Minibinder design against a DUF2004 domain-containing protein from Enterobacterales

Target sequence: MKFSYRITKYKKYDPFGNLCSSDDEWTSFFDIGQKVSKSEYEMVEKEYVDFVINACNLFSAVGLCIKELEVNVDFFKYKNNDVVRGGDLEEVIRSILREDVWCKLVSDSFEFHFGYDFYMYFIFDAKNDDLIHEIRTSLTVQSYKSPYE

Starting design: RRQNRQYLDSLIAYLGDNSTPSQYQLFSRRFGRRVAHSQGYPKREDPRYQAAFAEAQAEFEREYERRRAERRAAQ

The two are predicted to dock like this:
């Protein structure tokens, strides 16, 4: 069966139970030194990196394949269809979150999609969705269909 | 959307008056892609993507030049 979740740093909900962001949470890499410290920004990035790595561990995936790569900077070390792992995977995830690049990260049984503004989507094949509870995180995890499917 | 305007403001503040032509072009494209994705058009071959992208680039360029002109007038 296929399951789909949205993973974000945002905590607030509107009166109808929908996730919404506050103006204070609406920060980008370009706000470092003005609205957010580098340390605070990078701690949030690490939460996303850890979620992805923990998912890889649960599915015994050695690395993830870069798909549909779009590059917004002069140089990016990796190319579309590269398989990345460990420190290279972390670097790619941080680059996506900084919006220097956009891509999907794909394995045989699960994948991650990314929207702008720290929206991450986790899609996986399993017998049931109990695996989602095995990934410990402080991020908001909500059942949600990826807009990139 | 408000998030897109906030992002535009952050890009322009980051660029300041010291941008190179290549940085300017990269930031313009970055904003265009962001707007297209945020409107629900993630695929470049979609005519709606192209329209949103072009409009966003034009907005970025107008705002950048407007704010640059305001800074010059205040000196």
């Amino acid at each position: 069966m296929k399951f789909s979740y949205r993973i974000t740093k945002y905590k607030k909900y509107d009166p109808f139970g929908n996730l919404c962001s506050s103006d204070d949470e609406w920060t980008s890499f370009f706000d470092i030194g003005q609205k957010v410290s580098k340390s605070e920004y990078e701690m949030v990035e690490k939460e996303y990196v850890d979620f992805v790595i923990n998912a890889c561990n649960l599915f015994s995936a050695v690395g993830l394949c870069i798909k549909e790569l779009e590059v917004n900077v002069d140089f990016f070390k990796y190319k579309n269809n590269d398989v990345v792992r460990g420190g290279d995977l972390e670097e790619v995830i941080r680059s996506i979150l900084r919006e220097d690049v956009w891509c999907k990260l794909v394995s045989d049984s699960f994948e991650f999609h990314f929207g702008y503004d720290f929206y991450m989507y986790f899609i996986f094949d399993a017998k049931n969705d109990d695996l989602i509870h095995e990934i410990r995180t402080s991020l908001t995890v909500q059942s949600y269909k990826s807009p990139y499917e | 959307r408000r998030q897109n305007r906030q992002y535009l403001d952050s890009l322009i503040a980051y660029l300041g008056d010291n941008s190179t032509p290549s940085q300017y072009q990269l930031f313009s494209r970055r904003f265009g892609r962001r707007v297209a994705h945020s409107q629900g058009y993630p695929k470049r071959e979609d005519p709606r993507y192209q329209a949103a992208f072009a409009e966003a680039q034009a907005e970025f360029e107008r705002e950048y030049e407007r704010r640059r002109a305001e800074r010059r007038a205040a000196q």

All structures and effects on binding described here were computed, and none has been tested by experiment.

The first candidate was R30F, in the binder's second helix. Arg30 had lain against the target's Phe30 and Asn72, hydrogen-bonded to the backbone of Arg98 and Glu99, and formed a salt bridge with Asp100. Predicted binding was weaker than for the starting design. The model could not place the candidate reliably, but phenylalanine cannot make those polar links, and their uncompensated loss was a likely cause.

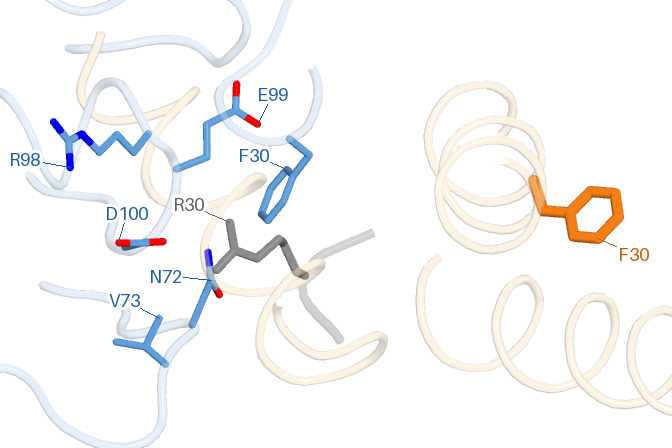
R30F overlaid on the earlier pose near target Phe30, Asn72 and Asp100, with the old side chain gray, the new one orange and target residues blue. These views use one predicted model apiece and draw its polar contacts as dashes; the text counts only contacts that most of the models share.

H37L, further along that helix, replaced a histidine nestled against the target's Trp102, Tyr116 and Tyr148. Modelled binding went down, and no dependable pose emerged. A flat, polar ring may have suited this aromatic patch better than a branched aliphatic chain.

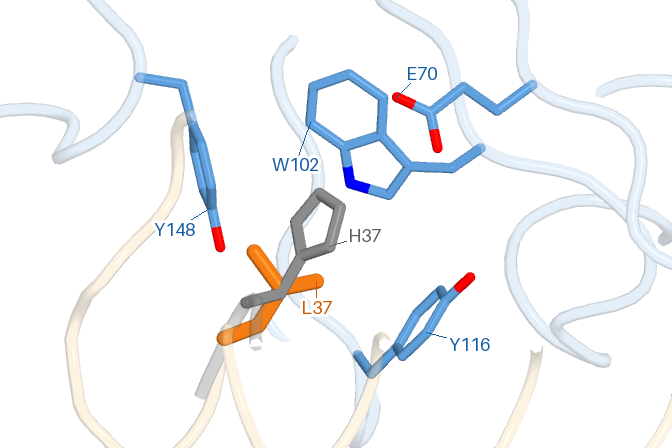
H37L beside target Trp102, Tyr116 and Tyr148.

The next candidate combined S10T and Y14F in the first helix with F27W and R30M in the second. Ser10 had hydrogen-bonded to the target's Asp31, while the other three residues all touched its Phe30. Together the swaps produced a predicted loss in binding. With the pose uncertain and four changes at once, none could be singled out.

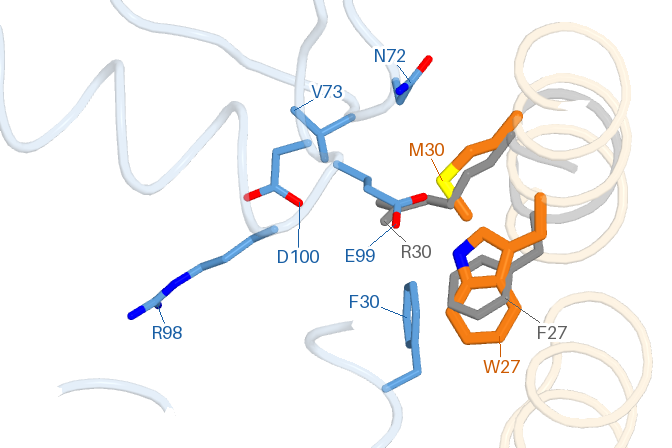
R30M and F27W near target Phe30, Asn72 and Asp100.

Q3I, Y14M, L26F and H37L followed as a set. Gln3 had rested on the target's Trp26, Tyr14 on Phe30, Leu26 on Val73 and Asp74, and His37 on the aromatic patch. Once they were introduced, the computed interaction weakened, again without a trustworthy pose. H37L had been unfavorable alone and may have contributed.

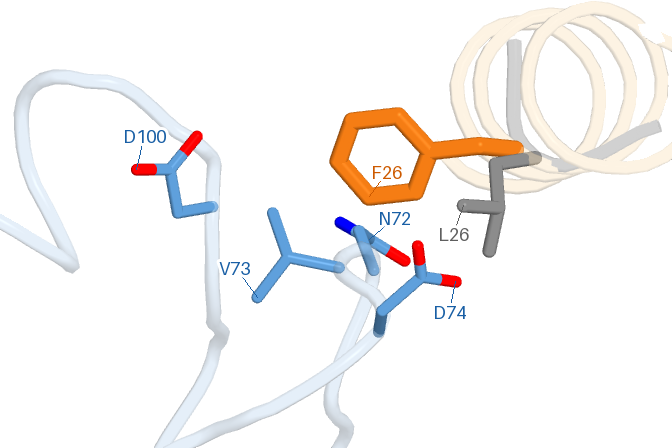
L26F overlaid on the earlier pose near target Val73 and Asp74.

Another set comprised Q6K, R30W, H37Y and P42K. Besides changing binder Arg30 and His37, it replaced Gln6, which hydrogen-bonded to the backbone of the target's Trp26, and Pro42, a loop residue touching its Tyr148. The prediction was weaker than for the starting design, and the placement was unresolved. Larger rings might have crowded the interface, but their effect was inseparable from that of the lysines.

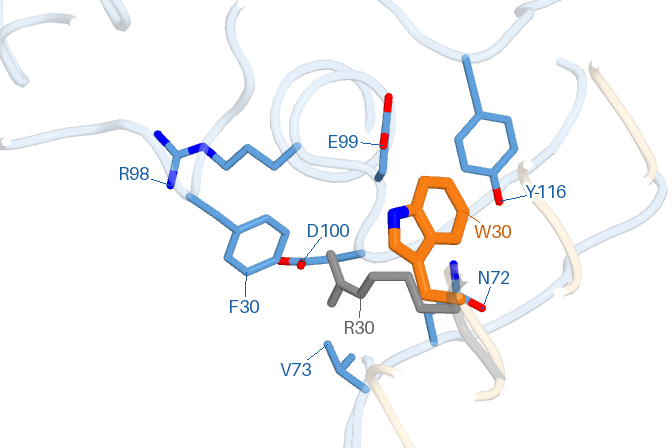
R30W overlaid on the earlier pose near target Phe30, Glu99 and Asp100.

Q6E changed only that first-helix glutamine, the partner of the target's Trp26 backbone. Predicted binding went up, and this became the working design. Glu6 itself lost the hydrogen bond and sat near the like-charged target Asp23, so its own contacts did not explain the gain. Binder Arg2, however, acquired a salt bridge to the target's Asp31 and a backbone hydrogen bond to Asp117, though it also approached the positive Lys35. Binder Gln3, Tyr7 and Arg34 let go of target Trp26, Ser28 and Glu99, respectively. A repositioned N-terminus may have been the benefit.

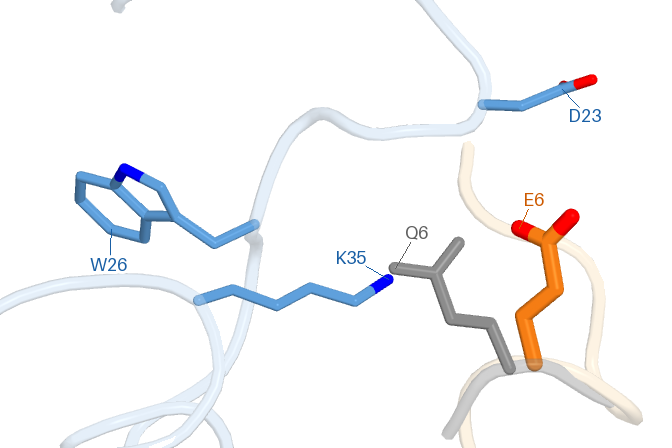
Q6E near target Asp23, Trp26 and Lys35.

R30I was tried next, removing the arginine that still touched the target's Phe30 and Asn72 and bonded to Asp100 and the Glu99 backbone. It produced a large predicted loss against the working design, with no reliable pose. As with phenylalanine, the polar links were presumably given up with nothing in this background to make up for them.

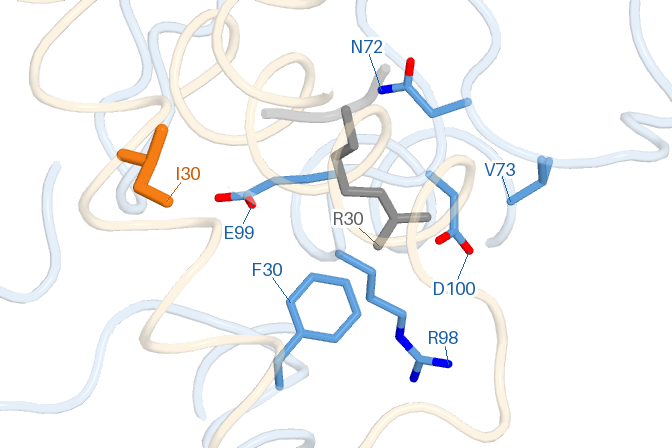
R30I overlaid on the earlier pose near target Phe30, Glu99 and Asp100.

R33H altered a second-helix arginine that lay along the target's Glu70 and hydrogen-bonded to Asn72 and the Val71 backbone. The modelled interaction weakened. Histidine only grazed target Glu70, Asn72 and Tyr116, which suggested that this loop called for arginine's reach and hydrogen-bond donors.

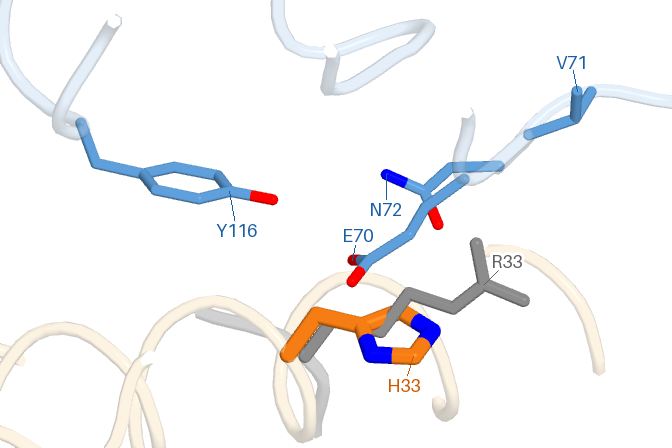
R33H beside target Glu70, Val71 and Asn72.

L11M, L26V, R30I and P42M then went in together. Leu11 had touched the target's Phe30, Leu26 its Val73 and Pro42 its Tyr148, while Arg30 held the contacts just described. The candidate was predicted to be far stronger than the working design and replaced it. Met11, Val26 and Met42 kept their predecessors' partners, and Ile30 settled against target Phe30, Asn72 and Glu99. Binder Tyr7 also reached Phe30, and binder Arg29 gained a hydrogen bond to the Asn72 backbone and a salt bridge to Asp74. Better nonpolar packing, with Arg29 supplying a new polar anchor, plausibly offset the loss of Arg30. Since R30I alone had fared so poorly, its effect evidently depended on the accompanying swaps, and the credit belonged to the combination.

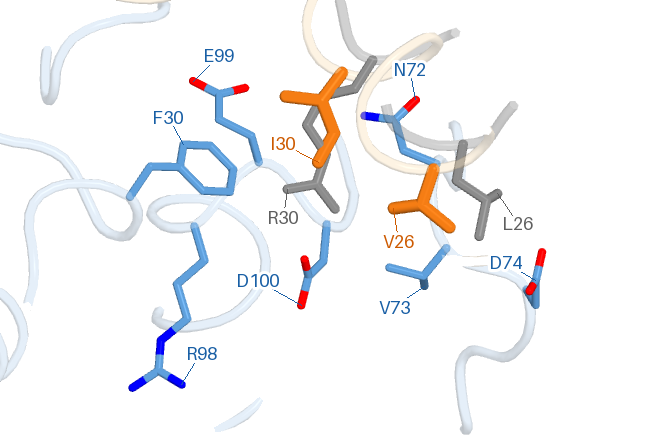
R30I and L26V near target Phe30, Asn72, Val73 and Glu99.

S19P changed a serine in the loop between the binder's first two helices, with no consistent target contact. Computed binding went up, and the swap was carried forward. Proline stayed off the target too, but binder Arg1, Arg2 and Arg33 gained hydrogen bonds to the backbone of target Gly115, Glu25 and Val71, respectively, while Met42 left Tyr148. Proline restricts the backbone, so a stiffer loop may have held the helices in a more favorable arrangement.

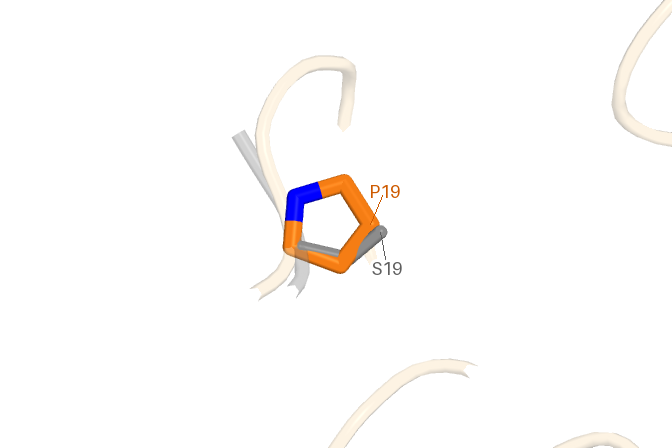
S19P, with no target residue close enough to be drawn.

R33Y returned to the arginine bonded to the target's Val71 backbone and Asn72, which now also formed a salt bridge with Glu70. The swap produced a large predicted loss. Tyrosine packed against target Glu70, Asn72 and Trp102 but made none of those bonds. Among other shifts, binder Arg1 lost target Gly115 and Tyr41 lost Glu68, while Ala13 and Met42 found new packing. As with histidine, a ring appeared to be a poor substitute for a long, positive hydrogen-bond donor.

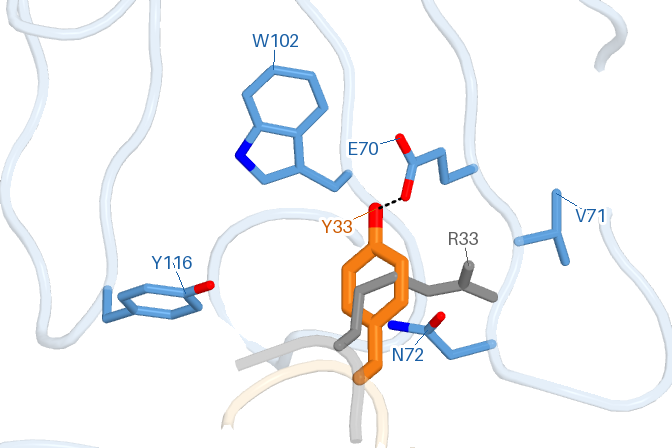
R33Y beside target Glu70, Asn72 and Trp102.

The following candidate paired the reversions M11L and V26L with the loop swaps K43S and R44E. Met11 had touched the target's Phe30, Val26 its Val73 and Arg44 its Glu70, while Lys43 had no regular partner. The modelled interaction weakened sharply, and no convincing pose was found. Restoring the leucines around Ile30 may have undone the fit, or Glu44 may have been repelled by target Glu70; the candidate could not distinguish these.

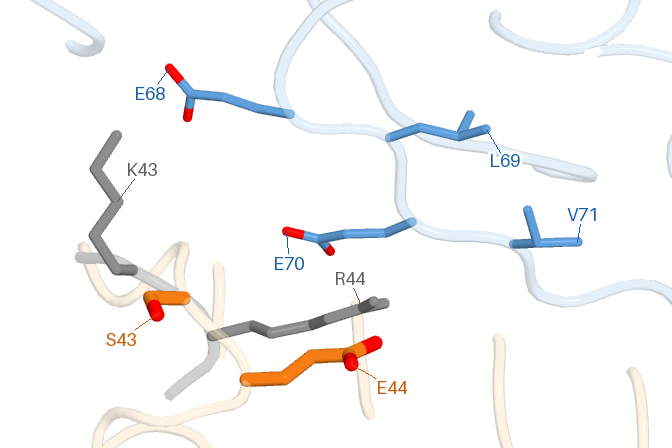
R44E and K43S overlaid on the earlier pose near target Glu68 and Glu70.

R44F changed just the loop arginine resting on the target's Glu70. Predicted binding was about equivalent, and the working design was kept. Phe44 made no lasting contact. Binder His37 gained a hydrogen bond to target Tyr116 and Met42 met Trp102 and Tyr148, while binder Arg1 and Tyr41 lost hydrogen bonds. These shifts may have cancelled, and Arg44 seemed dispensable.

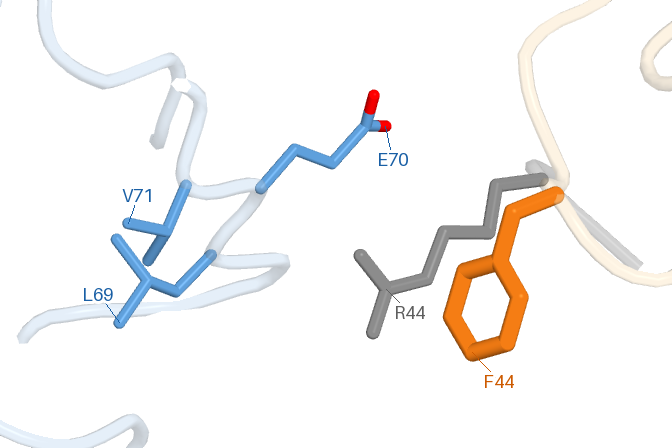
R44F near target Leu69, Glu70 and Val71.

V26H replaced the second-helix valine lying against the target's Val73. Modelled binding went down. Histidine kept that contact, added target Asn72 and hydrogen-bonded to Asp100, and binder His37 and Met42 gained contacts with the aromatic patch. However, binder Tyr7 lost its hydrogen bond to target Glu99, and Tyr41 lost those to Glu68 and Lys104. The larger, polar ring may have nudged the binder at a cost greater than its new bond repaid.

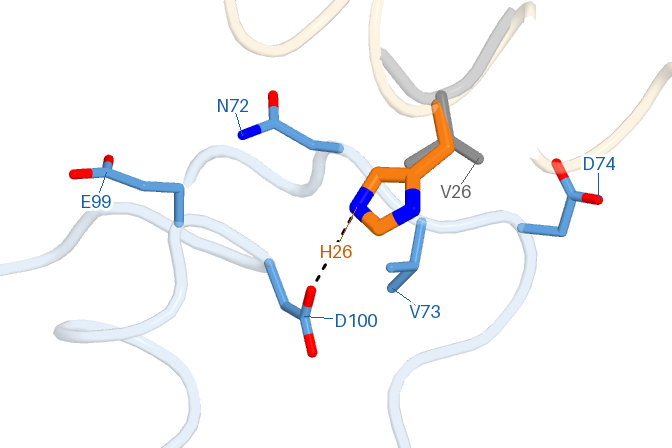
V26H near target Asn72, Val73 and Asp100.

I30P replaced the isoleucine seated against the target's Phe30, Asn72 and Glu99. It produced a large computed loss and left the pose undetermined. Proline lacks the backbone hydrogen needed in mid-helix, so it probably distorted the helix carrying much of the interface.

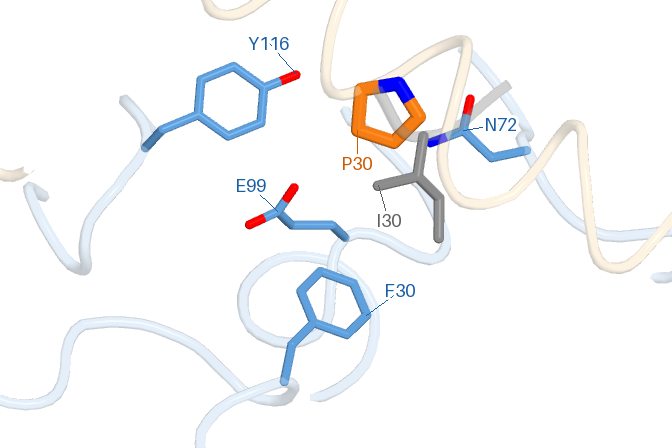
I30P near target Phe30, Asn72 and Glu99.

R29T, R34M, H37M and Y41M were introduced together. Arg29 had bonded to the target's Asn72 and Asp74, and Arg34 had touched Tyr116 and paired with Asp117. His37 had hydrogen-bonded to Glu70 and packed against Trp102 and Tyr116, while the loop residue Tyr41 had bonded to Glu68 and Lys104 and lain on Tyr148 and Glu149. The predicted interaction weakened greatly. Thr29 retained only packing with target Asn72 and Met37 with Trp102; Met34 merely brushed the surface, and Met41 had no stable partner. Binder Tyr7 picked up target Asp117, but Arg1 and Arg2 lost their backbone links. Stripping so many polar contacts was the likely cause, though no single swap could be blamed.

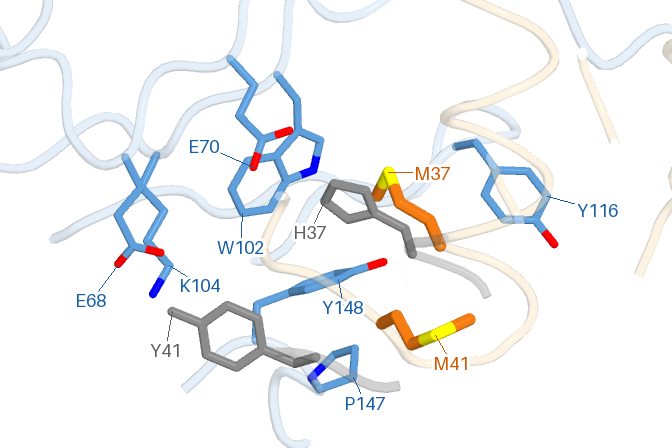
H37M and Y41M near target Glu68, Glu70, Trp102 and Lys104.

The best design overall was the S19P candidate, which also carried Q6E, L11M, L26V, R30I and P42M. It had a confidently modelled interface and was predicted to bind far better than the start.

Final design: RRQNREYLDSMIAYLGDNPTPSQYQVFSRIFGRRVAHSQGYMKREDPRYQAAFAEAQAEFEREYERRRAERRAAQ

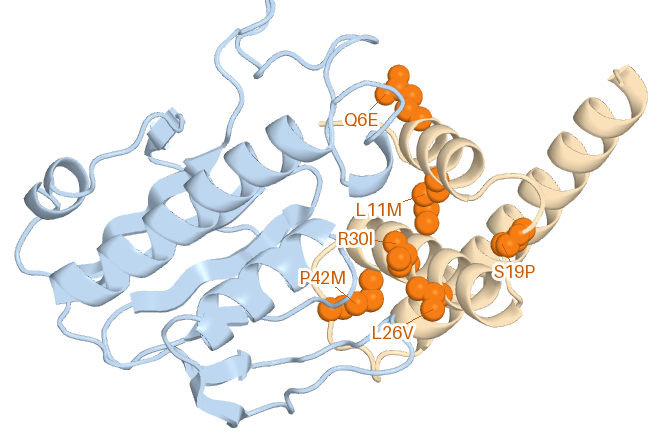
The whole final complex, with the target pale blue, the binder pale orange and side chains that differ from the start as orange spheres.

The predictions favored a nonpolar cluster around the target's Phe30, built from binder Tyr7, Met11, Tyr14, Phe27 and Ile30, with a compact Val26 against target Val73. Ile30 was favored only as part of the set with Met11, Val26 and Met42. Around this cluster, the acidic surface was matched by long, positive side chains: binder Arg2 for target Asp31, Arg29 for Asp74, Arg34 for Asp117 and, with the clearest evidence, Arg33 for Glu70 and the adjoining loop. Rings able to hydrogen-bond suited positions 37 and 41, which faced the target's aromatic patch and its Glu70, Glu68 and Lys104. Glu6 and Pro19 appeared to help indirectly, and position 44 tolerated phenylalanine. The models argued against rings at 33, histidine at 26, leucine at 37, proline at 30, and trading polar anchors for nonpolar residues without compensation nearby.